User: The target is a bacterial mRNA interferase.

Target sequence: MVKKYCPMQGDIVLLDFNPIRGHEQAGYRPGVVISNNVFNEQTGMVMVCPITSNLKVYPTHYILEDTKKVSGSVLCEHIRSIDYEARNLKFVEKLSDNDLLSVIMLLNSCIEE

Starting minibinder sequence: QPGYDVDYSGNPDARREWAEFQNALREIQDDYMARLRVARDAYRNGGLSRDEFRAIRAELRAEVAEGFKPAFKAAMRKFDELRREMQQ

The two are predicted to dock like this:
């Protein structure tokens, strides 16, 4: 029996963000798993923010500082819920605790009053 | 044009506001990491229970959130103002 990868919070994964609508990020790109481990395991879904190498400045973008393989900005405003069992997600690396905290707190600033 | 779709990178005022925002977040993050390190060392050395460490970490995380929110809102207002200026 081959074990399937179950994404964990803070993992950087590669996935195809298609299909998309409007201004959503498209194409085969890296993304950060934001949703927690219990949610991911129990639902078969993940909430993912895409990462882009196009470093446009905007307050909802977080520039990754401690990564080894993927460089760029996390686009917090482009968070998506993805059925990872239906998509071919591949693990790349894990965010540092520092980068993960910043991404989560910046995303929370987009949500909480 | 929506703010998230605007390319601010060629605007020196936007780059300055961006740098100021990033520095503000970094200062909050550095303070959190320094204070968390003290609490983590105390926990590892037996000076704190697990529940006490978790309570301290939760309080420190709440402080980060309370620092990030106003900085983010101020930055968003400044970028919206810059967007309007760029579209004149």
């Amino acid at each position: 029996m081959v074990k399937k990868y179950c994404p964990m919070q803070g993992d950087i994964v590669l996935l195809d963000f298609n299909p998309i609508r409007g201004h959503e990020q498209a194409g085969y790109r890296p993304g950060v798993v934001i949703s927690n481990n219990v949610f991911n395991e129990q639902t078969g879904m993940v909430m993912v923010c895409p990462i882009t190498s196009n470093l446009k400045v905007y307050p909802t973008h977080y520039i990754l500082e401690d990564t080894k393989k993927v460089s760029g900005s996390v686009l917090c405003e482009h968070i998506r819920s993805i059925d990872y069992e239906a998509r071919n997600l591949k693990f790349v690396e894990k965010l540092s605790d520092n980068d993960l905290l910043s991404v989560i707190m910046l995303l929370n600033s987009c949500i909480e009053e | 044009q929506p703010g998230y779709d605007v390319d601010y990178s060629g605007n020196p005022d936007a780059r300055r506001e961006w740098a100021e925002f990033q520095n503000a977040l970094r200062e909050i993050q550095d303070d959190y990491m320094a204070r968390l390190r003290v609490a983590r060392d105390a926990y590892r050395n037996g000076g704190l229970s697990r529940d006490e460490f978790r309570a301290i970490r939760a309080e420190l995380r709440a402080e980060v959130a309370e620092g990030f929110k106003p900085a983010f809102k101020a930055a968003m207002r400044k970028f919206d103002e810059l967007r309007r200026e760029m579209q004149q």

All structures and outcomes here are computed predictions, with no measured affinities behind them. How does the binder fare with R26->L/F79->M?

Advisor: It underperforms the starting design in silico, so neither swap is kept. In the binder's first helix, R26 forms a salt bridge with target E65, whereas leucine can only rest against it. In the second helix, F79 covers target loop residues V57, Y58 and P59, and methionine retains just P59. Losing either the charge pair or the broad aromatic surface could be responsible.

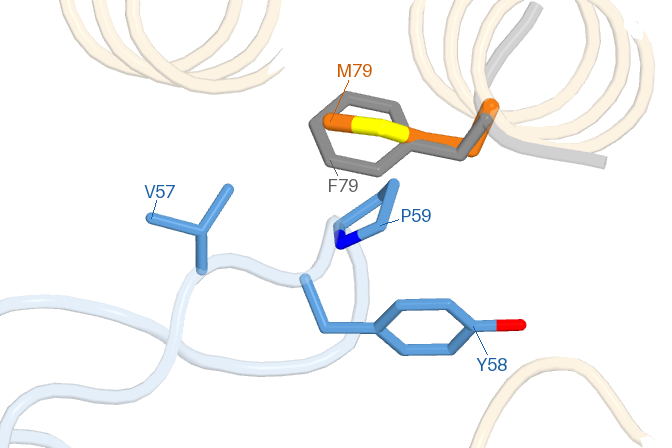
F79->M beside target V57, Y58 and P59, with the old side chain gray, the new one orange and target residues blue. Only one of the repeated predictions is pictured each time, with dashes for its possible hydrogen bonds; the text follows the consensus of the predictions, so the two can differ.

User: What about F21->L/F79->V?

Advisor: Predicted affinity falls sharply, and the start remains the best design so far. Leucine at 21, in the first helix, still meets target P59, while valine at 79 keeps target Y58 and P59 but loses V57. Both swaps replace a ring with a smaller side chain, which probably leaves this target loop less snugly covered.

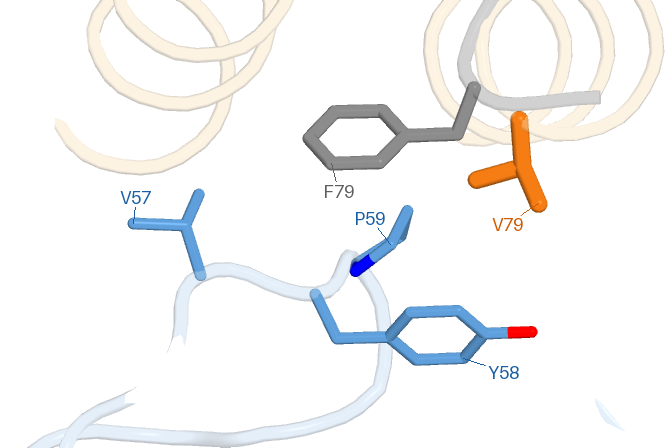
F79->V with target V57, Y58 and P59.

User: What does A65->G do?

Advisor: It scores above the start and becomes the best design so far. A65, in the second helix, only grazes target M105 and N108, and glycine grazes M105. Elsewhere, binder D5 gains a salt bridge and a backbone hydrogen bond to target K56, while binder R61 and V64 lose their packing against target M105. Glycine usually destabilizes a helix, and the local contacts do not explain the gain, though removing the methyl group may let the binder settle differently.

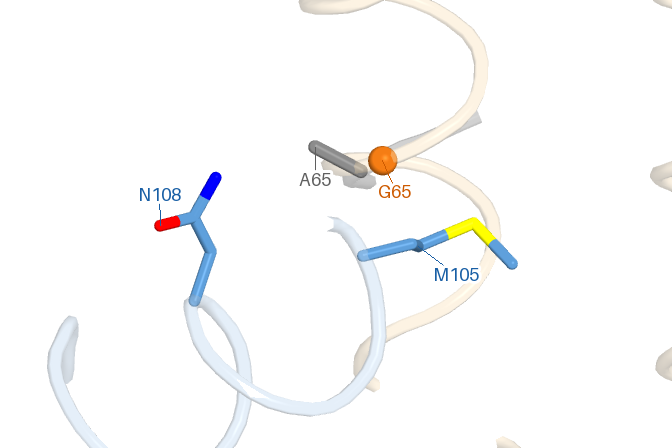
A65->G near target M105 and N108.

User: With G65 in place, how does G3->M fare?

Advisor: This swap is predicted to impair binding and is dropped. G3, in the binder's N-terminal loop, hardly reaches target Y58, while methionine lies against Y58 and E77. Neighboring binder Y4 loses those same partners, so methionine seems to displace an existing interaction.

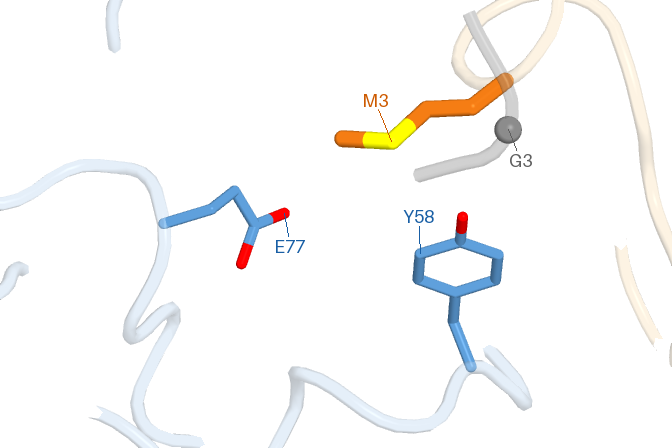
G3->M with target Y58 and E77.

User: And W18->Y/Q29->R?

Advisor: The design outperforms the best so far in silico, and both first-helix swaps are carried forward with G65. Tyrosine preserves tryptophan's packing against target V57, Y58 and I63 and adds a hydrogen bond to the backbone of target H61. Arginine retains glutamine's hydrogen bonds to target Y62 and S102 and its contact with N98. Its charged tip also pairs with target E65, while its long stem lies along L101 and M105. Either swap could help, and their effects are not separated here.

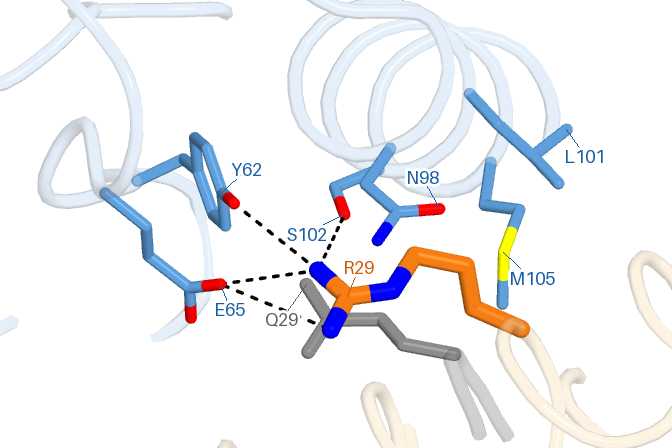
Q29->R among target Y62, E65, N98, L101, S102 and M105.

User: How does R29->A/Y32->I compare?

Advisor: It scores below the best design so far. Alanine at 29 touches target L101 and S102 but cannot supply arginine's hydrogen bonds or its salt bridge to target E65. One helical turn along, isoleucine meets target L101 as binder Y32 does. The lost polar network is the likelier cause, although the swap at 32 may contribute.

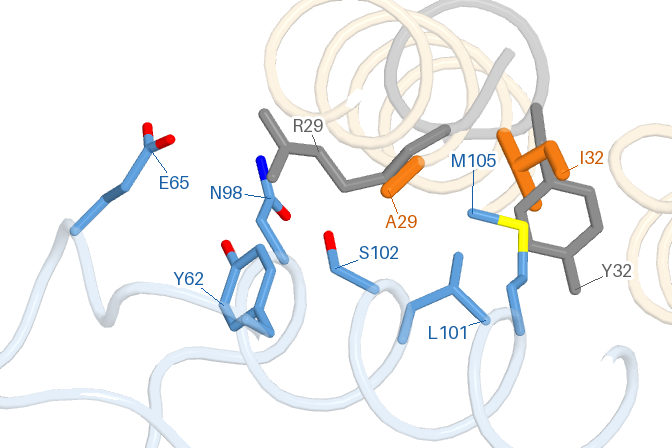
R29->A/Y32->I with target Y62, E65, N98, L101, S102 and M105.

User: What happens with Y18->R/K69->S?

Advisor: Predicted affinity falls, so both swaps are discarded. Arginine at 18 hydrogen bonds to the target backbone at Y58 and H61 and still contacts V57, but gives up tyrosine's packing against Y58 and I63. In the second helix, binder K69 leans on target E113 and bonds to its backbone, whereas the short serine merely brushes target S109. Either loss could matter.

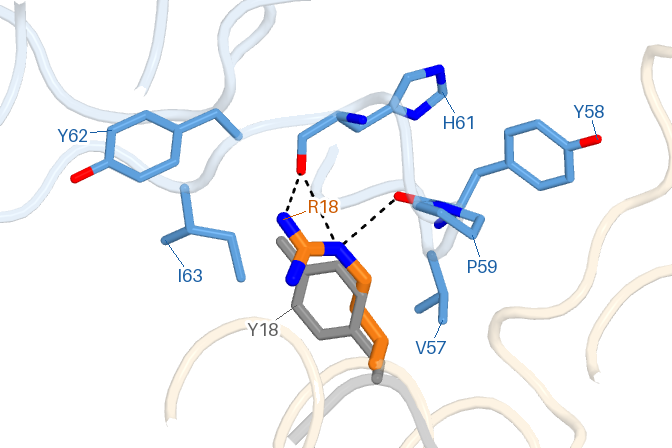
Y18->R beside target V57, Y58, P59, H61, Y62 and I63.

User: What about D5->M/Y18->M?

Advisor: It scores about level with the best design so far, which stays in place. Binder loop position 5 trades its bonds to target K56 for contact with target H23. Methionine at 18 loses target I63 and the hydrogen bond to H61, but fits against V57, Y58 and P59. Nonpolar coverage of this loop may be enough at 18, unless the two swaps offset each other.

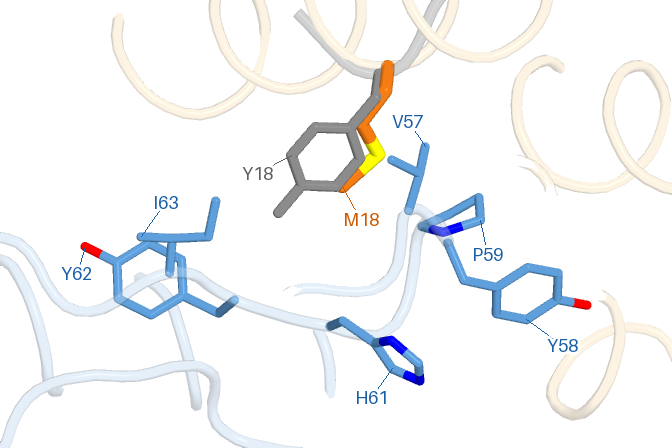
Y18->M beside target V57, Y58, P59, H61, Y62 and I63.

User: How does Y4->D/I28->W do?

Advisor: Predicted binding is essentially unchanged, and neither swap is adopted. Binder Y4 rests on target Y58, E77 and H78. Aspartate keeps H78, hydrogen bonds to it, and makes a backbone hydrogen bond to target K56 as binder D5 lets go. In the first helix, tryptophan at 28 makes less contact with target M105 than isoleucine, despite its size. The gains and losses may roughly cancel.

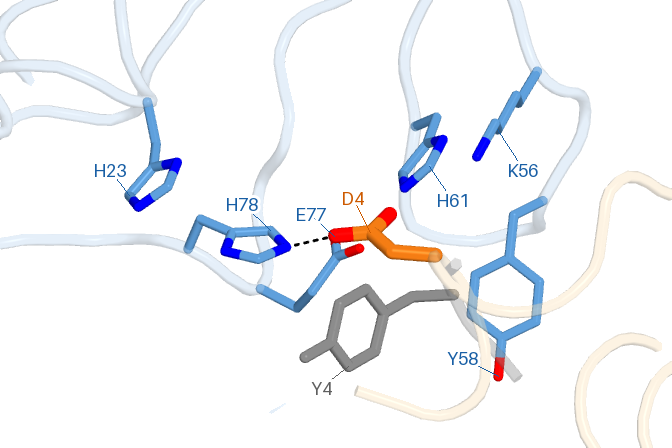
Y4->D with target H23, K56, Y58, H61, E77 and H78.

User: And Y4->V?

Advisor: This design roughly ties with the best so far in silico, so Y4 stays. Valine still reaches target Y58 and E77, though not H78. Binder D5 loses its bonds to target K56, which binder D7 now touches. The binder loop appears to have several comparable ways of lying on this surface.

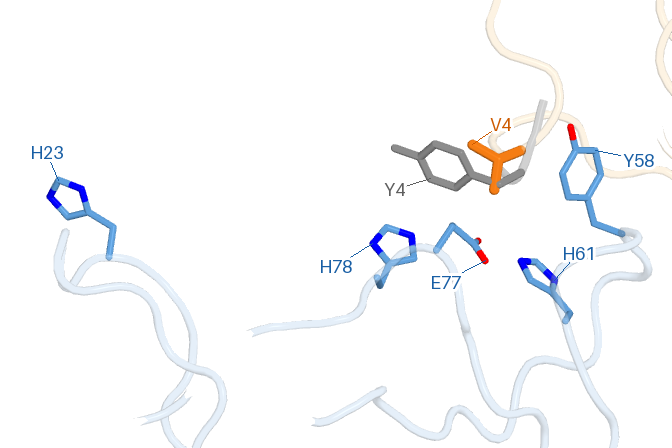
Y4->V with target H23, Y58, H61, E77 and H78.

User: What comes of Q1->D/G3->P?

Advisor: Predicted affinity holds steady, and the swaps are left out. Binder Q1 has no consistent partner, and aspartate only skims target H23. Proline at 3 makes fuller contact with target Y58 than glycine does, but extra contact at this probably mobile end seems to be worth little.

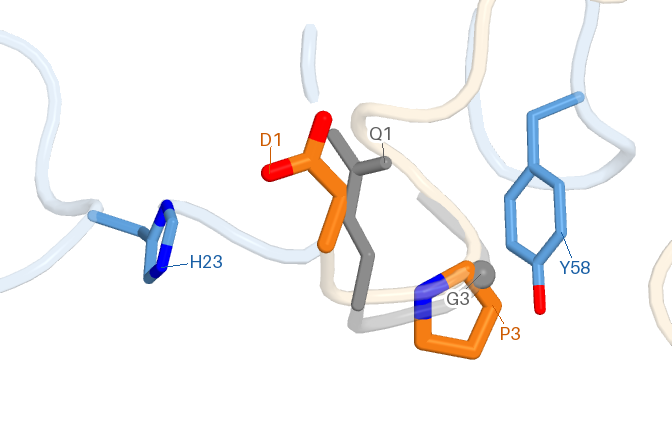
Q1->D/G3->P near target H23 and Y58.

User: How about M33->Y/F79->V?

Advisor: It is a far poorer predicted binder than the best design so far. In the first helix, tyrosine at 33 keeps methionine's contacts with target D97 and L101, adding N98 and a hydrogen bond to the D97 backbone. Valine at 79 again loses target V57, and binder F21 comes away from target L106. Both designs containing F79->V score far lower, which suggests a need for the large ring, although that swap never appears alone.

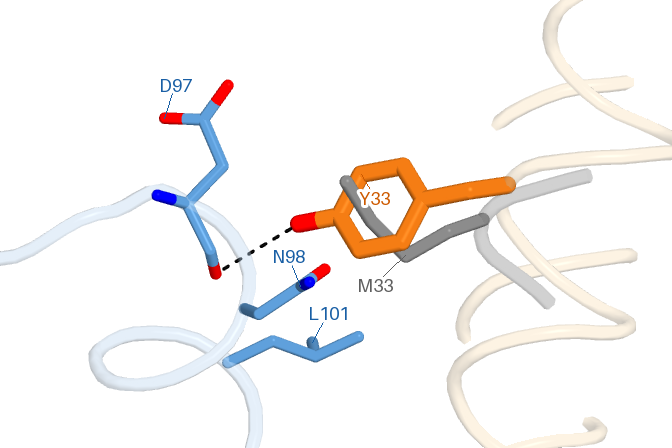
M33->Y with target D97, N98 and L101.

User: What does V6->I change?

Advisor: The design scores about the same, and V6 is retained. At this binder loop position, valine and isoleucine both just brush target K56, so the added carbon apparently finds nothing to fill.

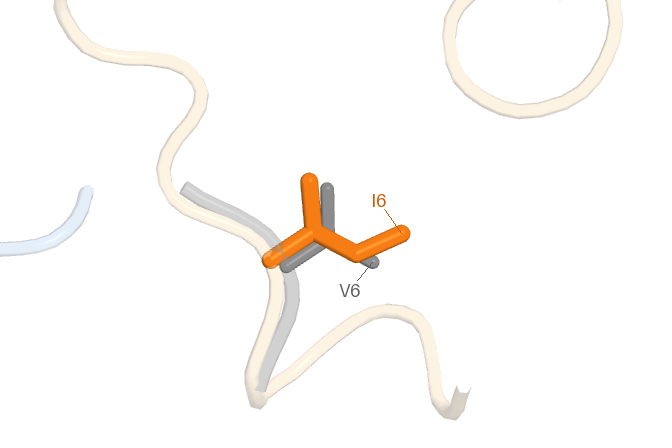
V6->I, with no target residue close enough to be drawn.

User: And K78->R?

Advisor: It makes no appreciable difference to predicted binding and is not kept. Although position 78 adjoins F79 in the binder's second helix, neither lysine nor arginine makes lasting contact with the target. Consecutive helix residues point in different directions, so neighbors can have very different roles.

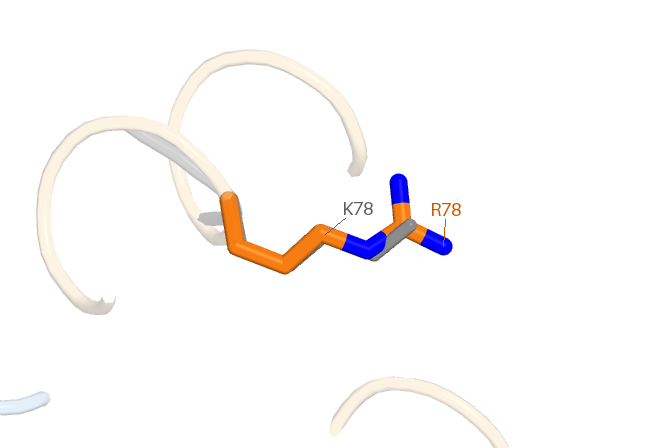
K78->R, with no target residue near enough to show.

User: How does R26->Q fare?

Advisor: It underperforms the best design so far in silico. The salt bridge from binder R26 to target E65 disappears, and neutral glutamine only lightly touches target E65 and N98. Binder L25 also loses contact with target S102. This single swap, consistent with the earlier design containing R26->L, suggests that positive charge at 26 is useful even with binder R29 nearby.

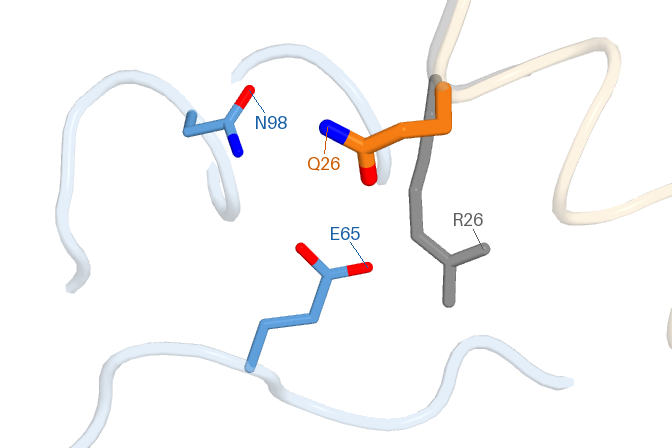
R26->Q near target E65 and N98.

User: What about L25->K/Y32->L?

Advisor: The pair is predicted to impair binding severely and is rejected. Binder L25, in the first helix, nestles against S102, M105 and L106 on a target helix, whereas lysine makes only glancing contacts. Leucine at 32 preserves tyrosine's contact with target L101. Putting a charge into a largely nonpolar patch is the likelier problem, though the loss of the ring at 32 cannot be excluded.

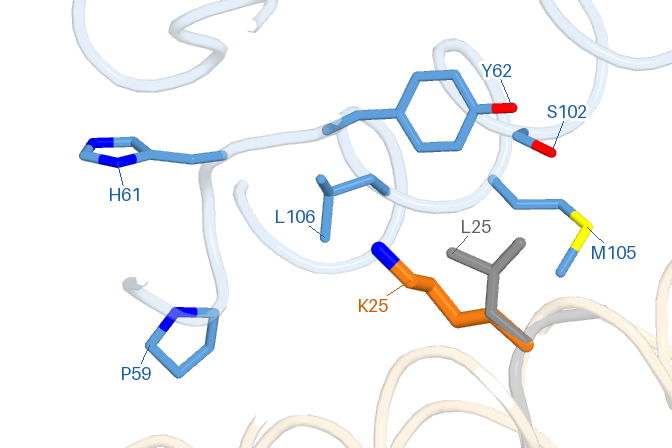
L25->K among target P59, H61, Y62, S102, M105 and L106.

User: What happens with Y18->Q?

Advisor: Predicted affinity falls, so Y18 stays. Like arginine at this position, glutamine touches target V57 and hydrogen bonds to the backbone of Y58 and H61, but loses the packing against Y58 and I63. Binder Q22 picks up contacts with target Y62 and I63 without rescuing the design. Since the design with methionine holds level, nonpolar coverage seems to matter more at 18 than additional hydrogen bonds.

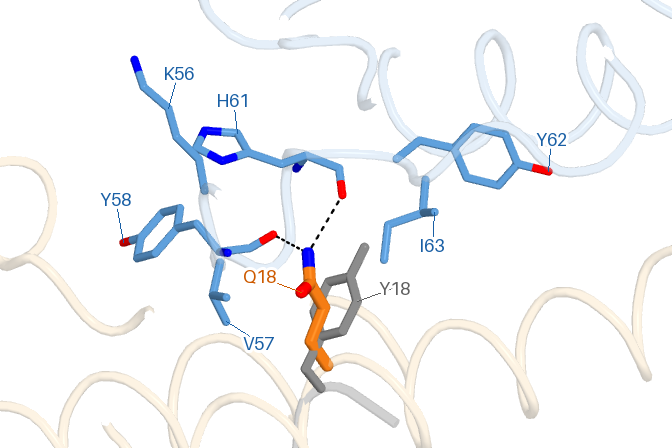
Y18->Q beside target K56, V57, Y58, H61, Y62 and I63.

User: How does Q22->I/M76->F compare?

Advisor: It scores on a par with the best design so far and does not replace it. Position 22, in the first helix, stays at the fringe, skimming target H61 and Y62 as glutamine and Y62 and E65 as isoleucine. In the second helix, phenylalanine at 76 keeps methionine's contact with target Y58 and exchanges P59 for T60, apparently an even trade between large nonpolar side chains.

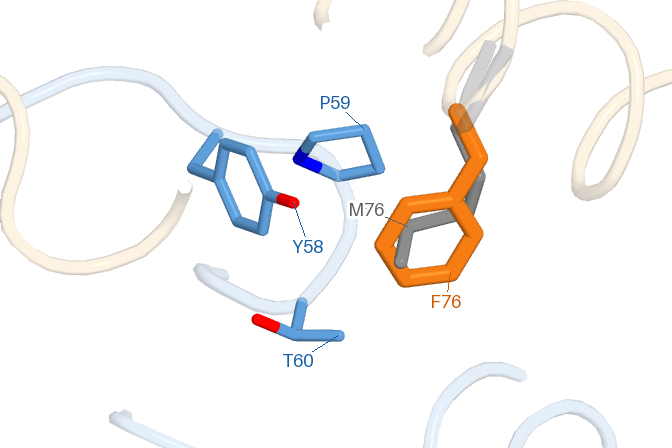
M76->F with target Y58, P59 and T60.

User: And V6->T?

Advisor: Predicted affinity is about the same, and valine remains. Threonine has a similar shape with a hydroxyl in place of a methyl, and it too only grazes target K56. Together with V6->I, this suggests that modest changes of size or polarity matter little at this binder loop position.

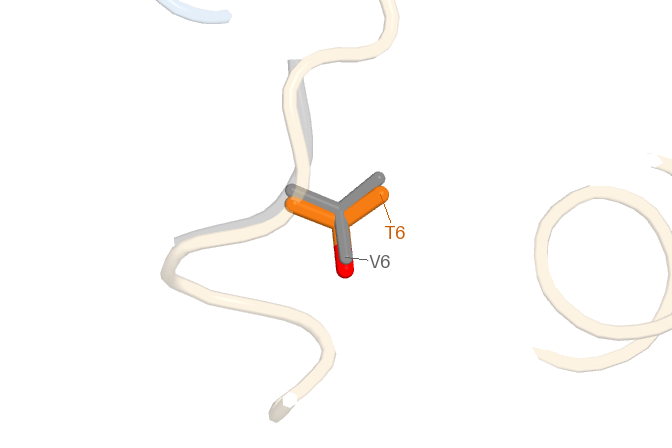
V6->T, with no target residue close enough to appear.

User: Which design is best overall, and what does this target want from a binder?

Advisor: The best carries W18->Y/Q29->R/A65->G and scores far above the start, with a confidently predicted interface.

Its sequence: QPGYDVDYSGNPDARREYAEFQNALREIRDDYMARLRVARDAYRNGGLSRDEFRAIRAELRAEVGEGFKPAFKAAMRKFDELRREMQQ

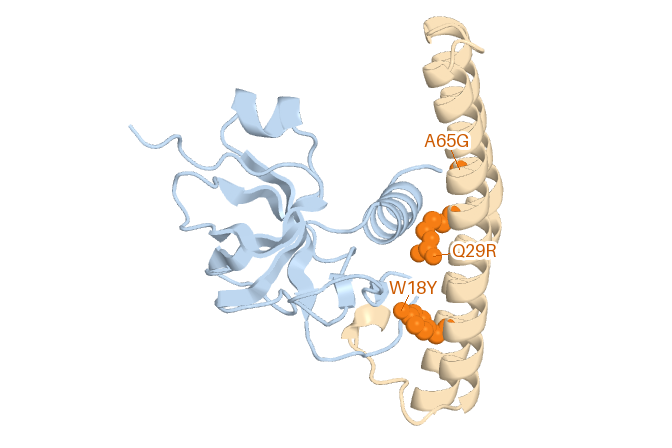
The whole final complex, with the target pale blue, the binder pale orange and side chains that differ from the start as orange spheres.

The predictions favor large nonpolar or aromatic side chains around the target's V57, Y58 and P59, supplied chiefly by binder Y18, F21, M76 and F79. Phenylalanine looks preferable at 79, since every design replacing it scores lower, though always alongside another swap. At 18, they favor tyrosine and appear to tolerate methionine, while designs with glutamine or arginine lose ground.

Along the target helix bearing L101, M105 and L106, the modelled interface relies on a hydrophobic binder face made of L25, I28, Y32, M33, V64, F68 and F72. Beside it, the predictions favor arginines at binder positions 26 and 29 to pair with target E65, with the one at 29 also hydrogen bonding to target Y62 and S102. They also prefer glycine to alanine at binder position 65, for reasons the contacts leave unclear.

Binder positions 1, 4, 5, 6 and 78 tolerate the swaps tried without a predicted gain. The changes to avoid, on these predictions, are a smaller side chain at 79, lysine at 25, removal of either arginine facing target E65, a flexible polar side chain at 18 and methionine at 3.